# Designing a minibinder against adenosylcobinamide kinase

A lysine in a glycine-rich loop is the most distinctive residue at this site on bacterial adenosylcobinamide kinase. Nearby lie a helix bearing arginine and histidines, and a leucine-rich surface.

Target sequence: MGKRLIFLLGGARSGKSAYAEQWARDHGREVLFVATAQASDDEMAARIAHHRATRPDHWATLEVPLRVGEAILNYGGGYDTLLLDCITLLAANALLTLPEDCTQEQSDAVILDEIEGLLRAYAASDATWLIVSNEVGMGIVPMSALGRFYRDSLGRANQRLARAADEVLLLVAGLPWRLKPANER

Starting binder, 63 residues: RSSREERQILRRMLLAFADFLNDDDFEPEDDDDGGINPEEIFREFKQYLKKFFPKLYRDYFLN

Computed backbone of the complex, before any changes:
Amino acid sequence: MGKRLIFLLGGARSGKSAYAEQWARDHGREVLFVATAQASDDEMAARIAHHRATRPDHWATLEVPLRVGEAILNYGGGYDTLLLDCITLLAANALLTLPEDCTQEQSDAVILDEIEGLLRAYAASDATWLIVSNEVGMGIVPMSALGRFYRDSLGRANQRLARAADEVLLLVAGLPWRLKPANER
Amino acid sequence: RSSREERQILRRMLLAFADFLNDDDFEPEDDDDGGINPEEIFREFKQYLKKFFPKLYRDYFLN
């Protein structure tokens, strides 16, 4: 059983999703695409429809914004490769379940609970997983407190995923930089 | 605008920002002089909103 957890990080326009999709095309026989975007309004719904249209037609798709690990377990088998796109939206979805007066600690807890759910599902899976996320630790965010909670919680989620992953790639200008090589001791 | 409406706009902004961060394809317009502004990511996000979230752009920046 040669399954691997591959964690891909990058900024906006880094090529991270394109790299993950190409990897899945090149190495996956039966791919499950897990999309975490949620149609919260008409504008986001249009974005989701566009993203669906650009994916290969033959890939199975699981569209699930929350409790993603549980949903993957319930989906069952039938794939050798899972591509999750993305932790960035999953973290936003999770944070937004909290009331406006939430704390950083509550933000961390709800987001890390989603990550631990994913890792339990991975442990039970025979498939290779590619998980896509963003590095935003030095970026400017558009919100005051909410944006800061999001940035810091996503950073912690990324640290947890990087620790669990067999391989970590940072995508810069479409080129992968291996932060954690495969089979590293 | 009401406190509730402002909170909904900020929630929409967070989701749009997450979508922007995840996008690989958007090509923002550069400054006229070709220089790099330290706040470049925010300018790019603003252009992204104009293109893909025009109602949110108006609600956040113009109202």

All structures and outcomes here are computed predictions, with no experimental check. Each variant is built on the best design so far, called the baseline, and compared with it. Substitutions are always in the binder, and target residues are labelled as such.

## The glycine-rich loop and its surroundings

The first variant changes Asn22 to Thr, Ile41 to Trp and Tyr48 to Asp, and computed binding goes down sharply. In the baseline, Asn22 ends helix 1 with a hydrogen bond to target Asp85. On helix 2, Tyr48 hydrogen-bonds to target Arg47 and Ile41 grazes target Ile140. The variant cannot be placed reliably, so the cause stays open.

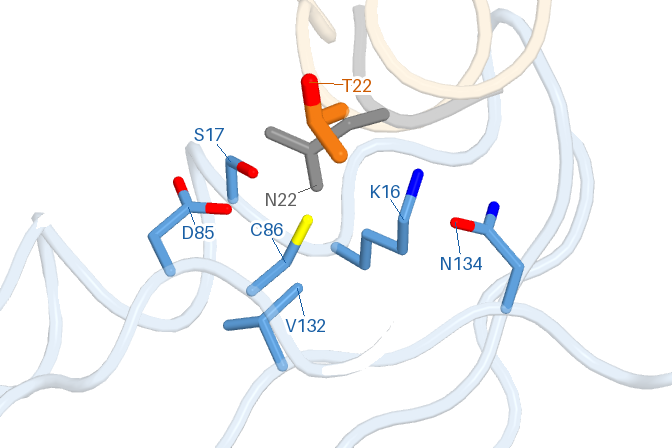
Asn22 to Thr near target Lys16, Asp85 and Cys86, with the old side chain gray, the new one orange and target residues blue. Each close-up shows one of several predicted models, with close polar atoms joined by dashes; only those that persist from model to model count as bonds in the text.

Combining Leu10 to Phe, Asp24 to Ile and Glu44 to Asp is predicted to impair binding. Asp24, in the loop after helix 1, hydrogen-bonds to the backbone of target Gly15, Ser17 and Ala18 and forms a salt bridge with target Lys16. Isoleucine only rests against target Ala18. Such loops typically cradle phosphate, so removing the carboxylate probably costs most. Asp44 keeps the salt bridge to target Arg13, while Phe10 reaches target Leu96 and Leu146.

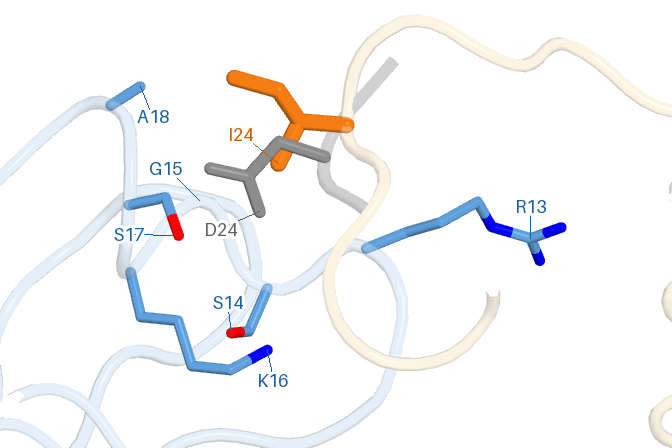
Asp24 to Ile beside target residues Arg13 through Ala18.

A variant with Phe20 to Glu, Asn22 to Thr and Asp23 to Lys scores far below the baseline. No trustworthy arrangement emerges. Originally, Phe20 touches target Ala12, and Asp23 pairs with target Arg47. Lysine could turn that attraction into repulsion, though its effect cannot be separated from the others.

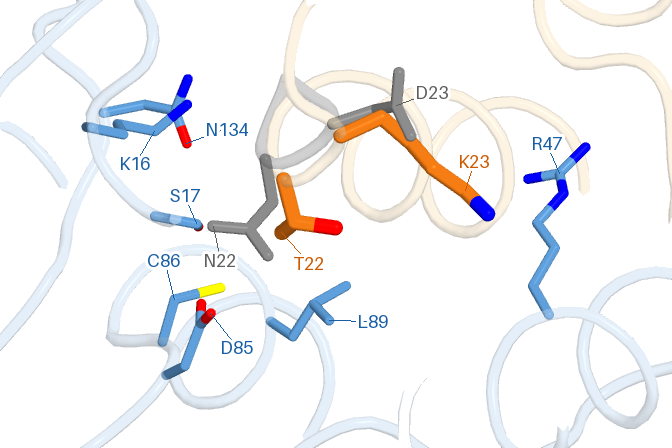
Asn22 to Thr and Asp23 to Lys, with target Lys16, Arg47 and Asp85.

## Helix 1 and the loop that follows it

With Leu15 to Ile and Pro38 to Trp, computed binding goes down. Ile15 keeps contact with target Ala92 and Leu96 and adds Met44, while Trp38 on helix 2 meets target Met138. However, binder Phe17, Asp19 and Leu21 each lose a contact, suggesting that helix 1 sits less well.

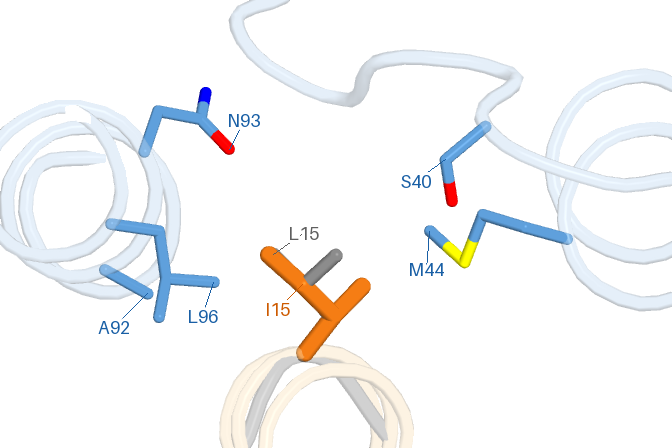
Leu15 to Ile among target Met44, Ala92 and Leu96.

Changing Met13 to Phe, Asn22 to Gln and Asp24 to Tyr is predicted to destabilize the complex. Phe13 trades target Met143 for Pro142, and Gln22 hydrogen-bonds to the backbone of target Asp85. Tyr24 abandons the glycine-rich loop, which again points to the missing carboxylate as a likely cause.

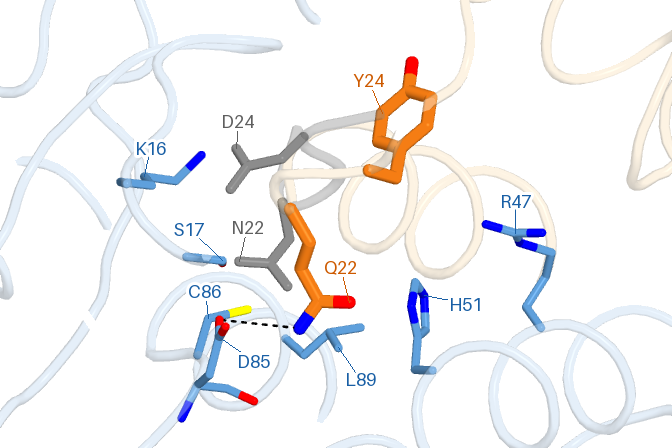
Asn22 to Gln and Asp24 to Tyr, with target Lys16, Arg47, His51 and Asp85.

Asp19 to Thr, Asp23 to Glu and Leu56 to Ile together are predicted to diminish binding. Thr19 touches target Met44 but gives up a salt bridge to target Arg47 and a hydrogen bond to target His51. Glu23 preserves the aspartate's interactions and picks up that histidine. On helix 3, Ile56 loses a backbone hydrogen bond to target Glu43. Threonine may bury too little surface to repay these losses.

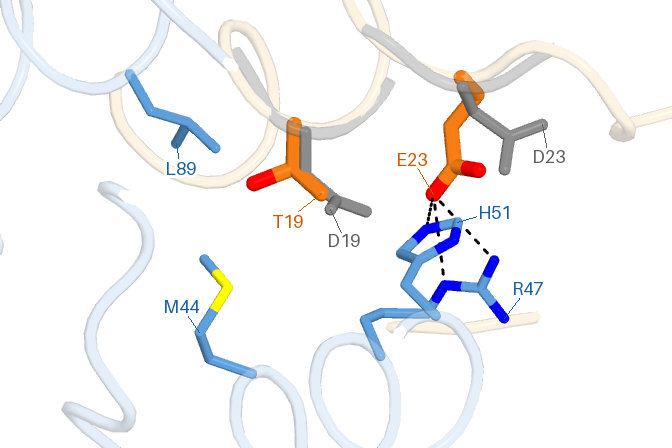
Asp23 to Glu and Asp19 to Thr, with target Met44, Arg47 and His51.

Pairing Asp19 to Met with Asp33 to Gly is predicted to improve binding, and both enter the baseline. Met19 also gives up the aspartate's polar interactions, but lies against target Met44, Arg47 and Leu89. Its long, flexible side chain plausibly fills a nonpolar space that threonine cannot span. Binder Asp23 and Asp25 gain hydrogen bonds to target His51 and His50, respectively, although some backbone bonds nearby disappear. Loop position 33 has no lasting target contact either way, making Met19 the likelier contributor.

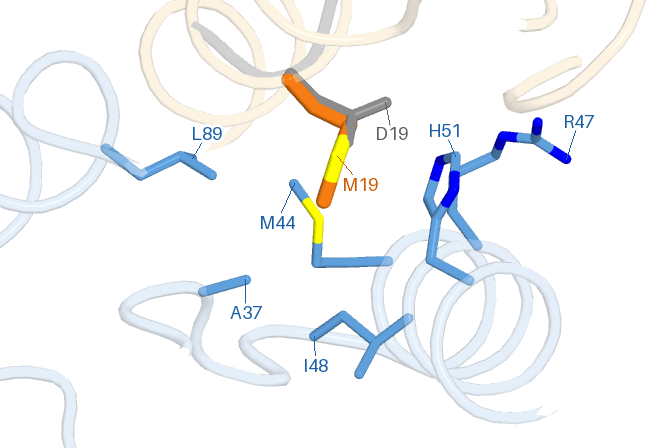
Asp19 to Met among target Met44, Arg47, His51 and Leu89.

Leu15 to Ala, Asn22 to Ser and Asp24 to Glu come next, and computed binding goes up. All three are carried forward. Glu24 hydrogen-bonds to the target backbone from Gly15 through Ala18, recovering the Gly15 bond lost in the previous step while dropping the salt bridge to target Lys16. The extra reach may seat the carboxylate better. Ala15 and Ser22 make only light contact, so the earlier contacts with target Leu96 and Asp85 at these positions appear dispensable in this combination.

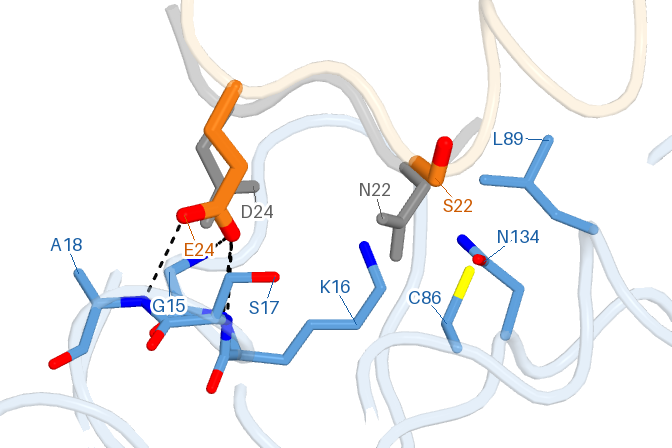
Asp24 to Glu and Asn22 to Ser, with target Gly15 through Ala18 and Cys86.

Introducing Ala18 to Met, Leu21 to Asn and Pro28 to Trp is predicted to destabilize the complex severely. In the baseline, Ala18 nestles against target Thr88 and Leu89, Leu21 touches target Thr88, and Pro28 leans on target Arg13. Crowding at position 18 or lost nonpolar contact at 21 could be responsible, but there is no dependable structure to confirm either.

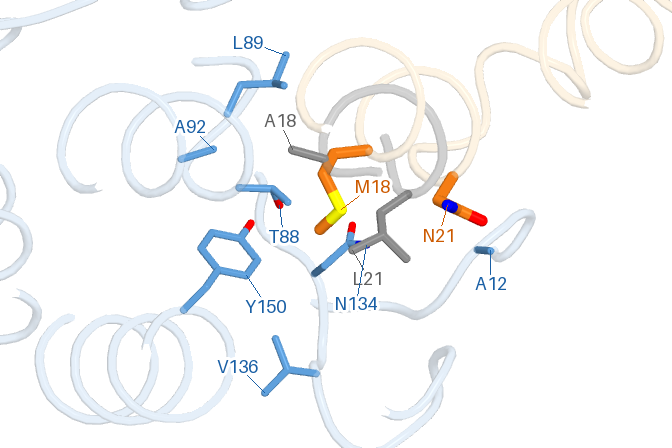
Leu21 to Asn and Ala18 to Met, with target Thr88, Leu89 and Asn134.

## The rim around target Met138 to Val141

Ile36 to Glu with Lys51 to Glu leaves computed binding about level, and neither is kept. Loop residue 36 loses a faint contact with target Met138, while position 51 on helix 2 has no steady partner before or after. Both seem peripheral.

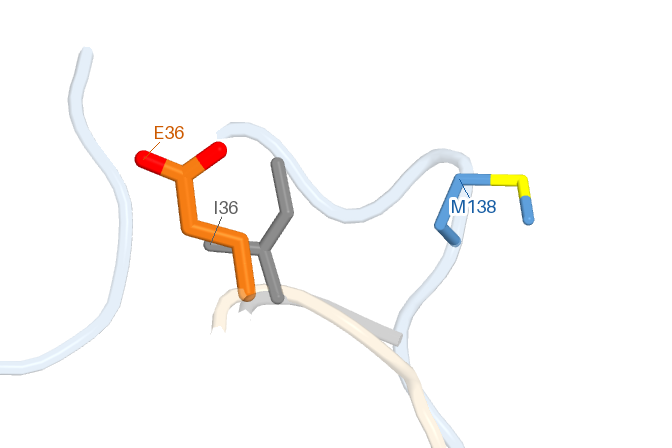
Ile36 to Glu near target Met138.

The combination of Phe17 to His, Ile36 to Asp and Asn37 to Ile scores far below the baseline. Phe17 on helix 1 only brushes target Ile140, Val141 and Tyr150, and the two loop residues make little or no contact. These sparse contacts do not explain the drop, and the variant's placement is too uncertain to interpret.

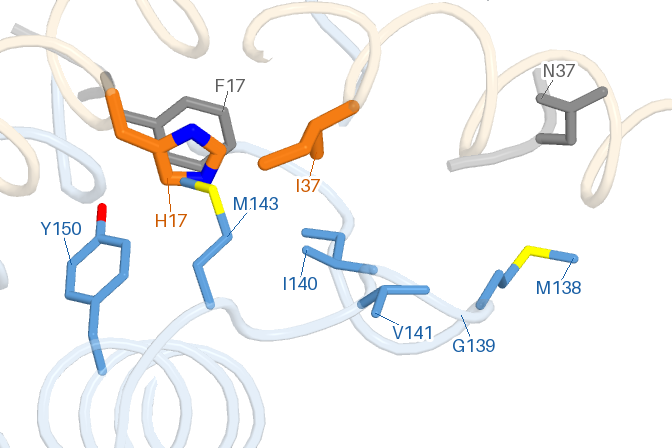
Phe17 to His and Asn37 to Ile, with target Met138, Ile140, Val141 and Tyr150.

With Phe17 to Tyr and Phe42 to Glu, predicted binding is essentially unchanged, so the baseline stands. Tyr17 hydrogen-bonds to the backbone of target Ile140, and Glu42 contacts the same residue. Binder Arg12 meanwhile loses its salt bridge to target Asp41, perhaps cancelling the gain.

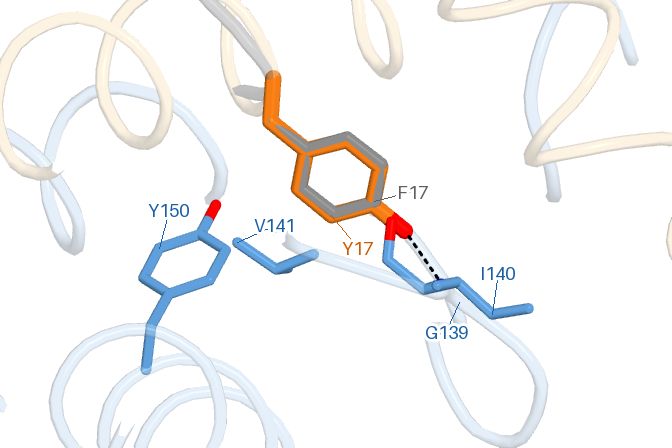
Phe17 to Tyr beside target Gly139, Ile140, Val141 and Tyr150.

## The leucine-rich surface and its edges

Leu14 to Trp, Tyr48 to Trp and Phe53 to Gln are together predicted to impair binding greatly. Leu14 on helix 1 normally fits among target Leu95, Leu96, Leu146 and Tyr150. Loop residue Phe53 covers target Glu43 and Met44, while Tyr48 now only skims target Arg47. Tryptophan may overfill the leucine's pocket, though the variant yields no reliable complex to inspect.

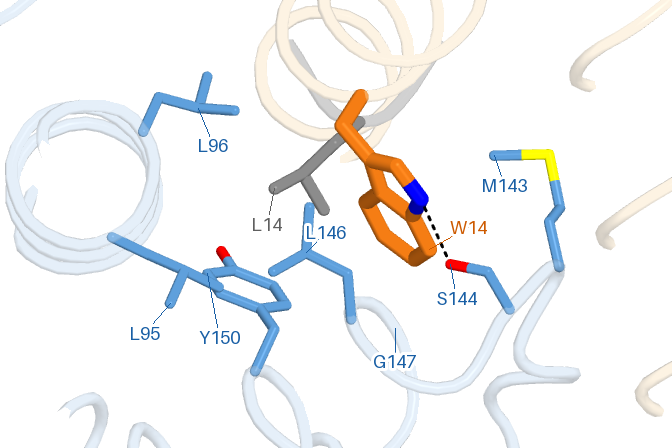
Leu14 to Trp among target Leu95, Leu96, Leu146 and Tyr150.

For Leu14 to Val, Phe26 to Arg and Phe53 to Glu, computed binding goes down. The shorter Val14 retains target Leu146 and Tyr150 but no longer reaches target Leu95 or Leu96. Arg26 approaches target Arg13, and Glu53 approaches target Asp41, each meeting a like charge. Underfilling and repulsion may both contribute.

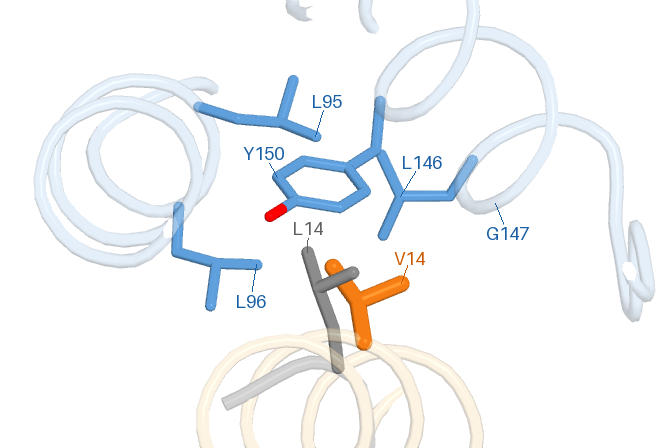
Leu14 to Val among target Leu95, Leu96, Leu146 and Tyr150.

A variant carrying Leu10 to Glu, Ile36 to Glu and Ile41 to Leu scores about the same as the baseline and is not adopted. Position 10 still grazes target Ser144 and Leu146, Glu36 has no stable contact, and Leu41 lightly meets target Ala12, Gly139 and Ile140. Such loose contact probably explains the tolerance.

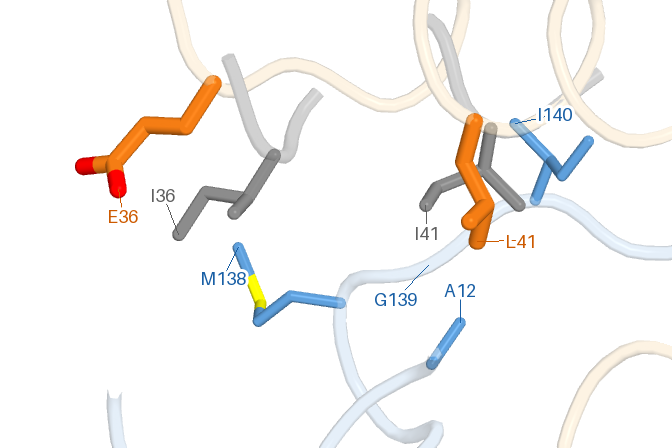
Ile41 to Leu and Ile36 to Glu, with target Ala12, Met138, Gly139 and Ile140.

Changing Ala18 to Thr, Asp23 to Ser and Phe42 to Tyr is predicted to diminish binding. Thr18 contacts target Ala92 and Tyr150 instead of Thr88 and Leu89, suggesting that even modest bulk shifts the helix. Ser23 loses the salt bridge to target Arg47 and the hydrogen bond to target His51. Binder Asp25 takes up that arginine and Tyr42 meets target Val141, apparently without making up the difference.

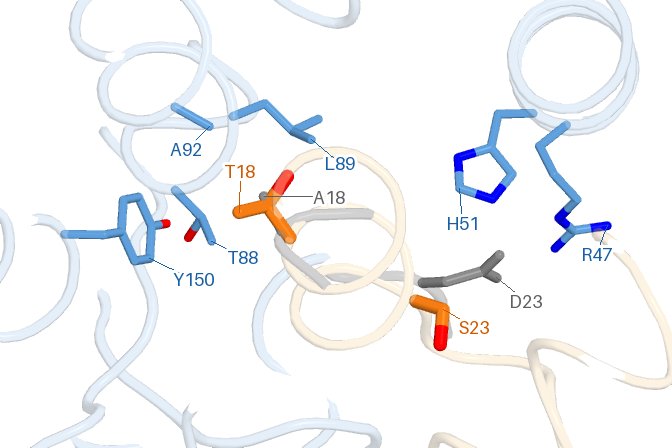
Ala18 to Thr and Asp23 to Ser, with target Arg47, His51, Thr88, Leu89 and Tyr150.

## The whole interface

The best design carries Leu15 to Ala, Asp19 to Met, Asn22 to Ser, Asp24 to Glu and Asp33 to Gly. In predicted binding, it scores far above the start.

Final sequence: RSSREERQILRRMLAAFAMFLSDEDFEPEDDDGGGINPEEIFREFKQYLKKFFPKLYRDYFLN

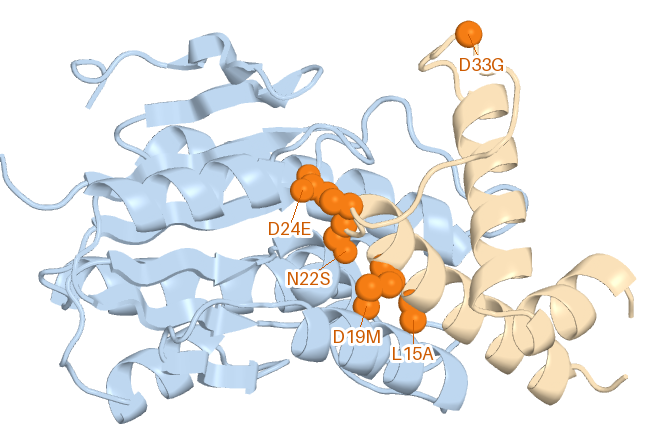
The final complex, with the target pale blue, the binder pale orange and side chains that differ from the start as orange spheres.

Because every variant combines substitutions, preferences at single positions are inferences. The predictions favor a carboxylate at binder position 24 facing the target's glycine-rich loop, with glutamate in the best design, and aspartate at 23 facing target Arg47 and His51. Along helix 1, they favor nonpolar side chains of matched size: leucine at 14, alanine at 18, methionine at 19 and leucine at 21. Small residues suffice at 15 and 22.

Around that core, binder Arg7, Arg12 and Glu44 pair with target Glu100, Asp41 and Arg13, respectively. Binder Arg11 hydrogen-bonds to the target backbone at Leu96 and Leu98, and binder Phe53 covers target Met44.

The predictions argue against removing the negative charge at binder positions 23 or 24, resizing 14, enlarging 18, making 53 polar or bringing like charges together. Extra contacts along the target's Met138 to Val141 rim bring no predicted benefit in the combinations tried.